Mutating an antibody Fv against bacterial PhnB

The target is the bacterial protein PhnB: MIYADDADAAVERAVKAGAKVVQPVEDQFWGDRMGTVVDPFGHKWMLGTHKEDVSPEEMQRRGDEWVQSQMK

The starting Fv, with its heavy chain (HC) and light chain (LC) each numbered sequentially: VH: QVQLVQSGAEVKKPGASVKVSCKASGYTFTSSFMHWVRQAPGQGLEWMGETLPSVDYATYNEKFKGKATMTRDTSTSTAYMELSSLRSEDTAVYYCTIDDTGLMAMYYWGQGTLVTVSS VL: DIVMTQTPLSLSVTPGQPASISCRSSQSVKYFGGLIFLEWYLQKPGQSPKLLIYKASFRLSGVPDRFSGSGSGTDFTLKISRVEAEDVGVYYCFQDLGYQNTFGQGTKLEIK

Computed backbone of the complex, before any changes:
């Protein structure tokens, strides 16, 4: 995983350089905004920007909510 | 909810090939990685590689390059793993599993497919 | 390649006693925003593996709170504060850096 100042811009630059977006840039529950691209050589790159400091307690709560949403 | 249902057990001779299927239901087949994991009898788990349902890409553990080919058919929400030039050492249970972006961990697992390679 | 080494490979525990399983990586696992992409799985006899711990220290909902994960860098630990009969199986750590994913060898937990 690679941190960038702006994950949206980093993914855009990667696409201009020949990469293909495989997971669009989105905010994740752990406080990163990130997306995934595959370069022309077939290598996967995760590009992210830290957006929010999430406490361990809140992280656990958000993870539990994700699991609960999968059960419904 | 989400289910991964794999094809049934296979018995093959050395030199043959086998294609294991993994049908997914109950989730959006677009942004999650599908992984394949091998377990030889009495042995530990081995990660074989991953595919991505949204595009035609696969990444392989170096050990399985040239042995395994991972593909998919989005119209049936089915992933495939083909093993070529089977040897007795390829006898194992083969699992498919999904790594969802929500956890970035392999949360959903198939039931496993036993492939037996014997003379 | 990253090698994940588990110790012990087997342990036999009296019910109610603690258990501790170590997982050591051959290379430092990169640390992003305080998170480490390391997971623990349990494979009970005759079953598919199931996720217990994600991001080194977070329990999956439904996993008993007697399970805890910790560690950073190259050293990770799964602890069970009081082992129960249902905890029997093989425990695996898994490194998920996104370019060469690797399981540890597994640790078989038995009741004595």
């Amino acid at each position: 995983m690679i941190y960038a100042d702006d994950a949206d811009a980093a993914v855009e630059r990667a696409v201009k350089a020949g990469a293909k977006v495989v997971q669009p840039v989105e905010d994740q529950f752990w406080g990163d905004r990130m997306g995934t691209v595959v370069d022309p050589f077939g290598h996967k790159w995760m590009l992210g920007t830290h957006k929010e400091d999430v406490s361990p307690e809140e992280m656990q709560r958000r993870g539990d909510e994700w699991v609960q949403s999968q059960m419904k | 909810q989400v289910q991964l249902v794999q094809s049934g057990a296979e018995v093959k001779k050395p030199g043959a090939s086998v294609k294991v299927s993994c049908k997914a239901s109950g989730y959006t087949f677009t942004s999650s990685f599908m992984h394949w994991v091998r377990q030889a009898p009495g042995q530990g788990l081995e990660w074989m590689g991953e595919t991505l349902p949204s595009v035609d890409y696969a990444t392989y553990n170096e050990k399985f390059k040239g042995k395994a080919t991972m593909t998919r058919d989005t119209s049936t929400s089915t992933a495939y793993m083909e093993l070529s030039s089977l040897r007795s050492e390829d006898t194992a249970v083969y699992y498919c599993t999904i790594d969802d972006t929500g956890l970035m961990a392999m949360y959903y697992w198939g039931q496993g497919t036993l492939v037996t390679v014997s003379s | 390649d990253i090698v994940m080494t588990q110790t012990p490979l087997s342990l036999s525990v009296t019910p109610g006693q603690p258990a501790s399983i170590s997982c050591r990586s051959s290379q430092s696992v990169k640390y992003f925003g305080g998170l480490i992409f390391l997971e623990w799985y349990l494979q009970k006899p005759g079953q598919s593996p199931k996720l217990l711990i994600y991001k080194a220290s977070f329990r999956l909902s439904g996993v008993p709170d007697r399970f805890s994960g910790s560690g950073s860098g190259t050293d990770f630990t799964l602890k069970i504060s009081r082992v129960e009969a249902e905890d029997v199986g093989v425990y695996y750590c898994f490194q998920d850096l996104g370019y060469q994913n690797t399981f540890g060898q597994g640790t078989k937990l038995e009741i004595k």

All structures and binding effects here are computational predictions, not experimental measurements.

1. The starting design is the parent for HC T101N and LC F58H. HC T101, in CDR-H3, touches target Q23, while LC F58, in CDR-L2, lies against target helix residues P56, M59 and Q60. Predicted binding is weaker, and the parent stays. The variant has no reliable pose. A more polar ring may suit the helix poorly, but either mutation could be responsible.

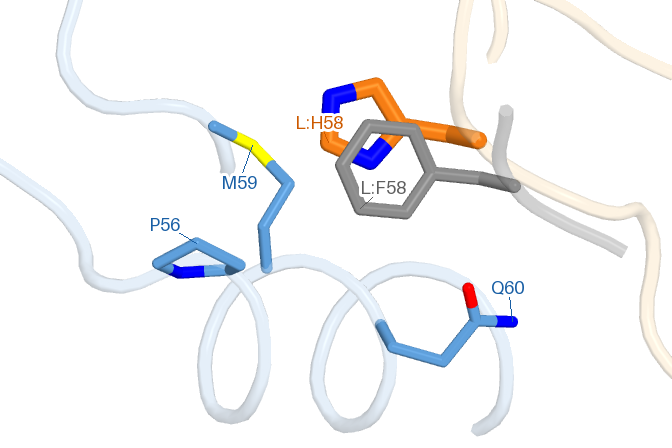
LC F58H beside target P56, M59 and Q60, with the old side chain gray, the new one orange and the target blue. Throughout, dashed lines are the polar contacts of just the one model drawn; the text goes by what most predictions agree on, which may be fewer bonds.

2. HC D100G is paired with LC Y54Q. HC D100, in CDR-H3, rests against target W66; framework residue LC Y54 only grazes target F29 and the helix. Computed binding goes down, and both are dropped. The placement is again uncertain, perhaps because glycine loosens the loop or glutamine cannot replace the aromatic ring.

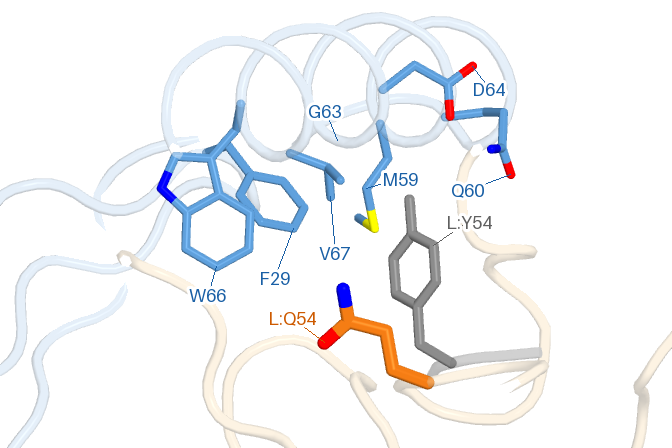
LC Y54Q near target F29, M59, Q60, G63 and D64.

3. HC D99A changes a CDR-H3 residue with no steady target contact. The modelled interface improves, and this variant becomes the parent. The alanine makes no steady contact either, but HC D100 now hydrogen-bonds to target W66 and HC L103 reaches target V67. HC T101 and Y107 lose contacts, and HC Y108 loses its hydrogen bond to target Q70. Removing the charge probably lets the loop settle differently.

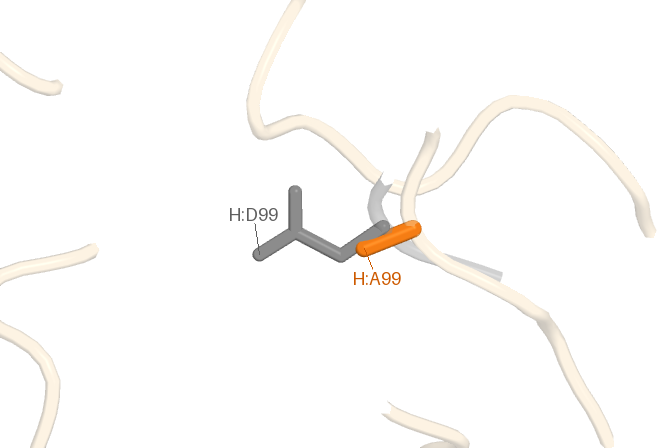
HC D99A, with no target residue close enough to show.

4. LC G33K adds a side chain in CDR-L1, where glycine has no lasting contact with the target. The variant is a better predicted binder and replaces the parent. The lysine lies against target H50, although LC Y54 and S61 lose contact with target F29 and D64, respectively. Its long side chain likely helps by reaching surface that glycine cannot.

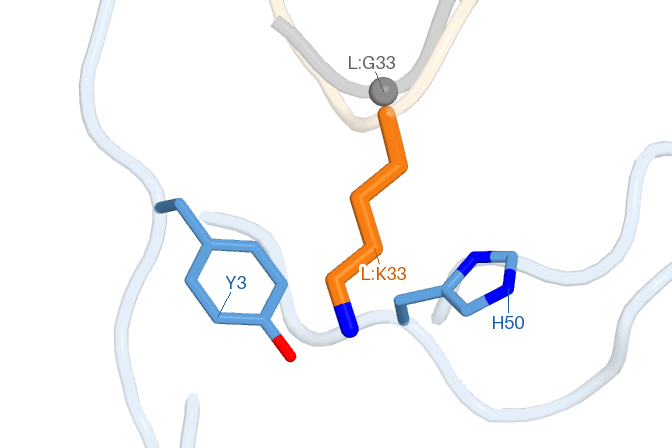
LC G33K with target Y3 and H50.

5. Next come HC Y27T and LC Y54K. HC Y27, in CDR-H1, has no steady contact, and LC Y54 brushes target F29 and the helix. Predicted binding is weaker, so neither is kept. The pose shifts: LC K54 meets target W30 and LC K55 forms a salt bridge with target D32, but HC D100 and L103 let go of target W66 and V67, respectively. The new contacts apparently do not repay those lost.

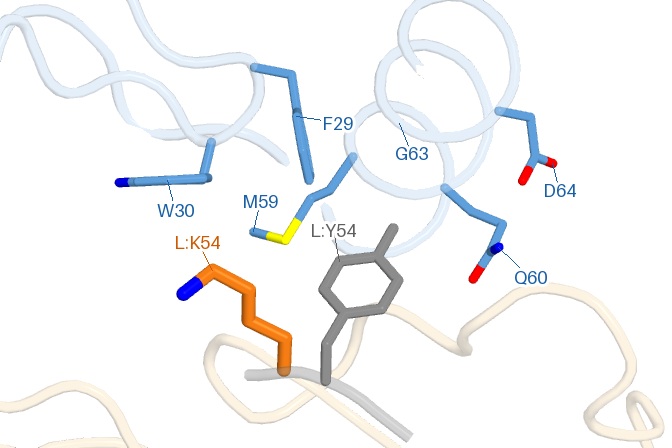
LC Y54K with target F29, W30 and nearby helix residues.

6. HC D100W replaces the aspartate that touches and hydrogen-bonds to target W66. Computed binding goes down sharply, and the parent is retained. The tryptophan contacts target W66, V67 and Q70, yet the hydrogen bond is gone. A small polar partner seems to suit this site better than a bulky ring, even one that touches more.

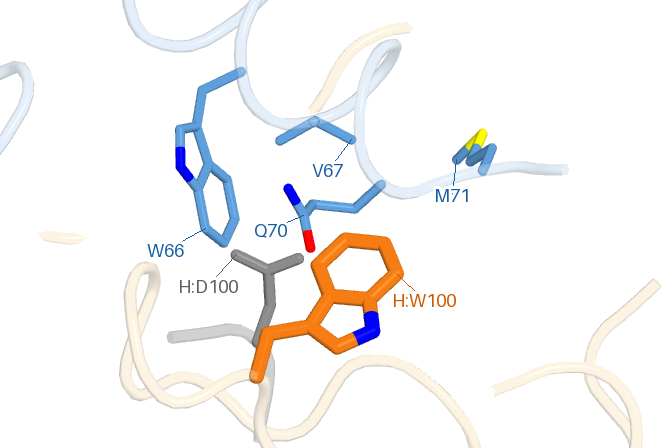
HC D100W with target W66, V67, Q70 and M71.

7. HC L52M and HC G102L are made together. HC L52, in CDR-H2, sits on target V22, and HC G102, in CDR-H3, skims target F29, W30 and W66. This is a much poorer predicted binder and is discarded. Methionine keeps the V22 contact and leucine presses on W66, while HC D100 loses its hydrogen bond. Crowding near W66 is plausible, though the methionine's share is unknown.

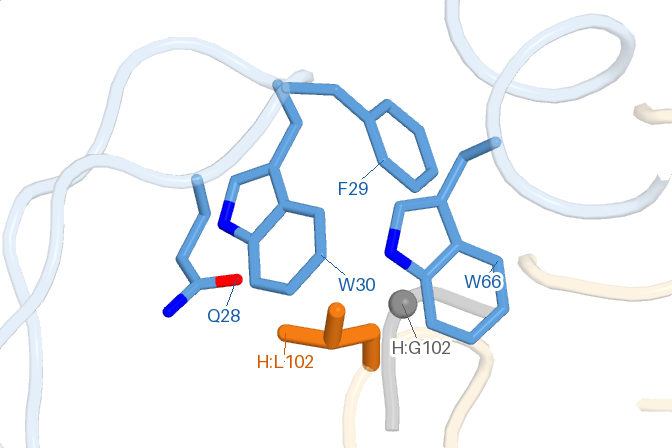
HC G102L among target Q28, F29, W30 and W66.

8. HC Y57I alters a CDR-H2 tyrosine that covers target strand residues V38 and K44. The modelled interface deteriorates, so tyrosine stays. Isoleucine keeps V38 but misses K44, and a new contact between HC F33 and target V22 does not compensate. The broad ring probably spans these strands better than a short, branched side chain.

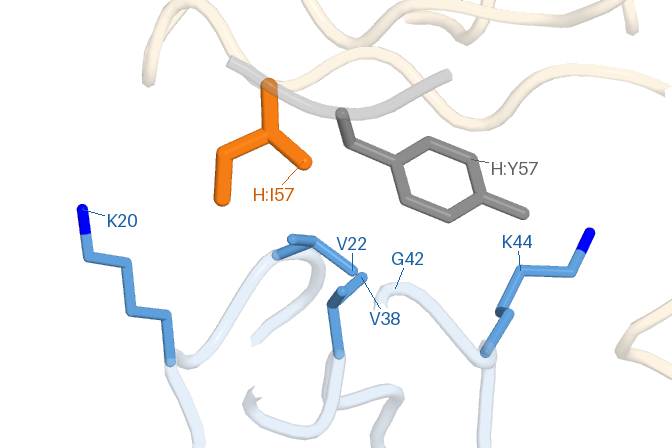
HC Y57I with target K20, V22, V38, G42 and K44.

9. LC F58N and LC S61N both change CDR-L2. LC F58 contacts target P56, M59 and Q60, and LC S61 contacts target V67. Predicted binding is far weaker, and the pair is rejected. No dependable pose emerges. As in variant 1, a polar residue at LC 58 may fit poorly against proline and methionine, but again it is not tested alone.

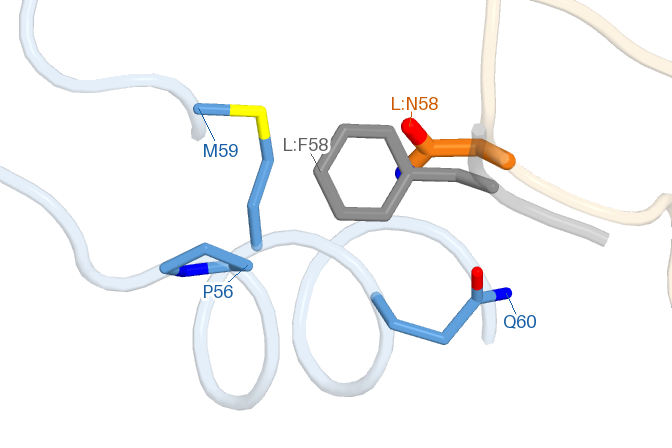
LC F58N beside target P56, M59 and Q60.

10. HC F33L is combined with HC E50Q. HC F33, in CDR-H1, lies against target Q23 and K44, and HC E50, in CDR-H2, forms a salt bridge with that lysine. Computed binding goes down steeply, leaving the parent in place. The complex cannot be modelled with confidence. Losing both a ring and a complementary charge around K44 is the likely cause.

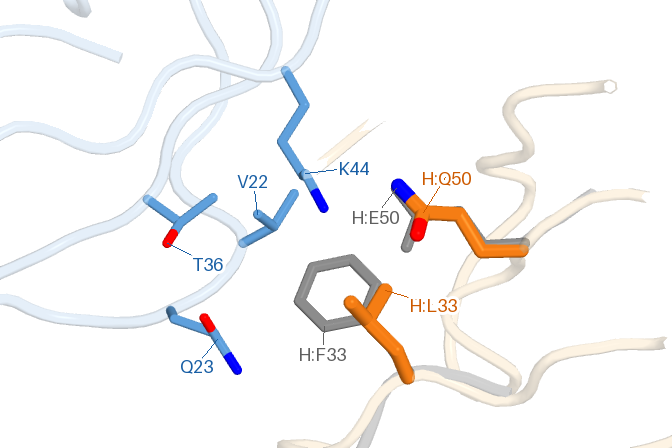
HC F33L and E50Q laid onto the parent's pose, with target V22, Q23, T36 and K44.

11. HC F29Y and HC S31H fall in CDR-H1, where HC F29 has no steady contact and HC S31 just reaches target Q23. Predicted binding is stronger, and both are carried forward. The tyrosine makes no steady contact. The histidine hydrogen-bonds to the backbone of target V22, bonds through its own backbone to target Q23, and rests on target P24. This polar fit may explain the gain, although the tyrosine could contribute indirectly.

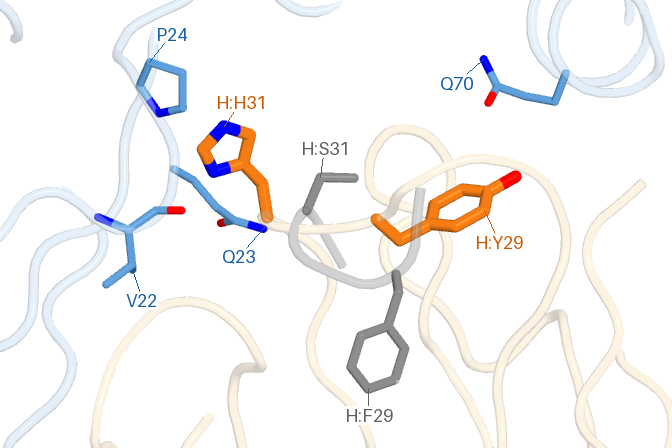
HC S31H and F29Y with target V22, Q23, P24 and Q70.

12. LC S57F and LC F58L change neighbors in CDR-L2. LC S57 grazes target Q60, while LC F58 covers target P56, M59 and Q60. The modelled interface improves, giving a new parent. LC F57 now takes P56 and M59, and LC L58 holds M59 and Q60. Adjacent hydrophobic side chains probably cover this helix better, with the credit belonging to the pair.

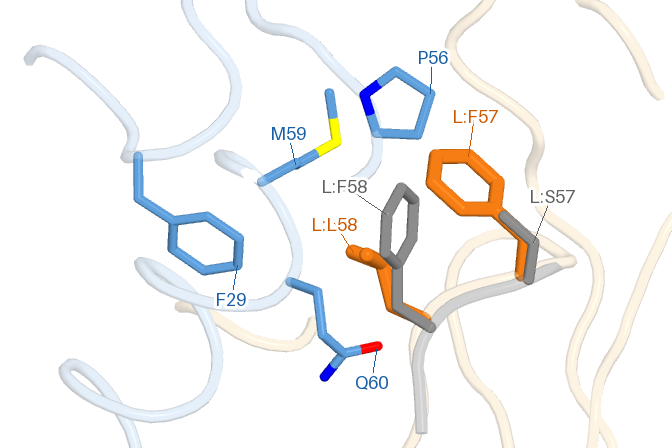
LC F58L and S57F with target F29, P56, M59 and Q60.

13. LC K30R and LC I36S replace CDR-L1 residues that have no steady target contact. Computed binding is about the same, and the parent stays. Neither new residue engages the target. Nearby gains, including a hydrogen bond from LC Y31 to target W30, seem to offset losses such as LC K33's contact with target H50.

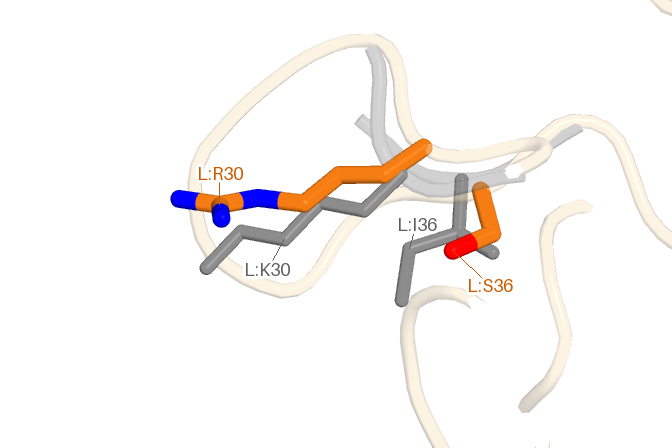
LC K30R and I36S, with no target residue close enough to show.

14. LC F32S removes a CDR-L1 ring that lies on target M1 and Y3. Predicted binding is essentially unchanged, so the mutation is not adopted. Serine hydrogen-bonds to Y3, while LC K33 leaves target H50. The polar bond may roughly balance the lost packing.

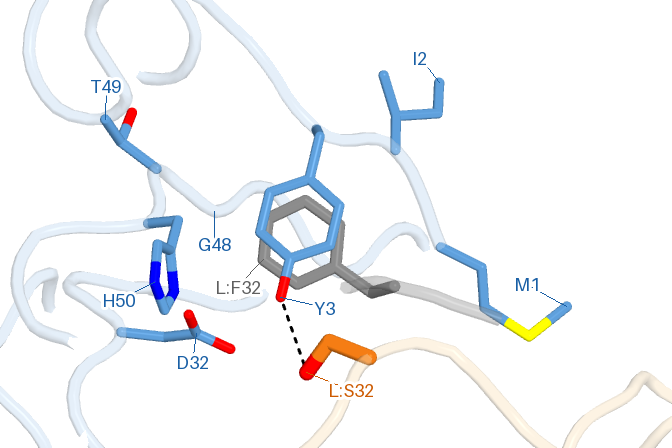
LC F32S with target M1, Y3, D32 and H50.

15. HC G102S accompanies LC L35A. HC G102 lightly touches target F29, W30 and W66; LC L35, in CDR-L1, sits against target M1 and W30. The variant is a poorer predicted binder and is set aside. Serine contacts F29 and W66, but alanine only brushes target D32. Lost hydrophobic packing, crowding at HC 102, or both could be responsible.

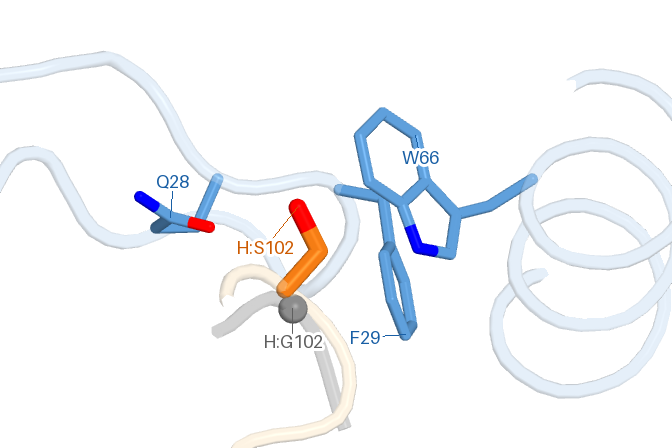
HC G102S with target Q28, F29 and W66.

The best design is variant 12, carrying HC F29Y, S31H and D99A with LC G33K, S57F and F58L. Its interface is modelled confidently, and its predicted binding is far stronger than that of the starting design.

Its sequence is: VH: QVQLVQSGAEVKKPGASVKVSCKASGYTYTHSFMHWVRQAPGQGLEWMGETLPSVDYATYNEKFKGKATMTRDTSTSTAYMELSSLRSEDTAVYYCTIADTGLMAMYYWGQGTLVTVSS VL: DIVMTQTPLSLSVTPGQPASISCRSSQSVKYFKGLIFLEWYLQKPGQSPKLLIYKAFLRLSGVPDRFSGSGSGTDFTLKISRVEAEDVGVYYCFQDLGYQNTFGQGTKLEIK

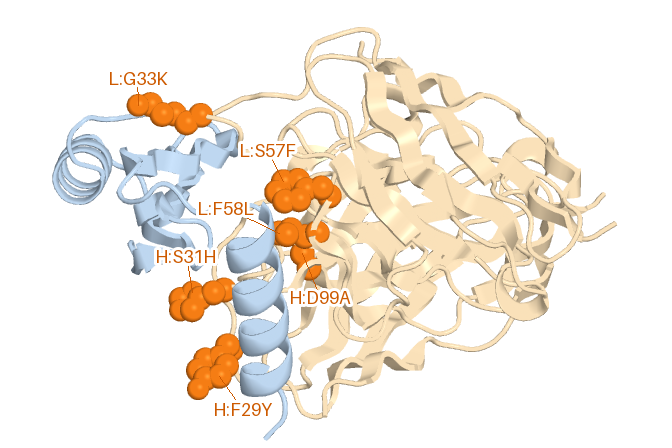
The whole final complex, with the target pale blue, the binder pale orange and side chains that differ from the start as orange spheres.

On the target's strands, the predictions favor acidic HC E50 and aromatic HC F33 and Y57 around K44, with HC H31 hydrogen-bonding to V22 and Q23. On its helix, they favor hydrophobic LC F57 and L58 over P56, M59 and Q60, and small, polar HC D100 at W66, with alanine preceding it and HC L103 alongside. Target W30 is covered by hydrophobic HC M104 and LC L35, and target H50 by the long side chain of LC K33. LC 32 tolerates either phenylalanine or serine.

The predictions argue against tryptophan at HC 100 and isoleucine at HC 57. Less certainly, because these mutations come only in pairs, they also disfavor polar residues at LC 58, replacing LC Y54 or HC G102, shortening LC L35, and removing the ring and charge that meet target K44.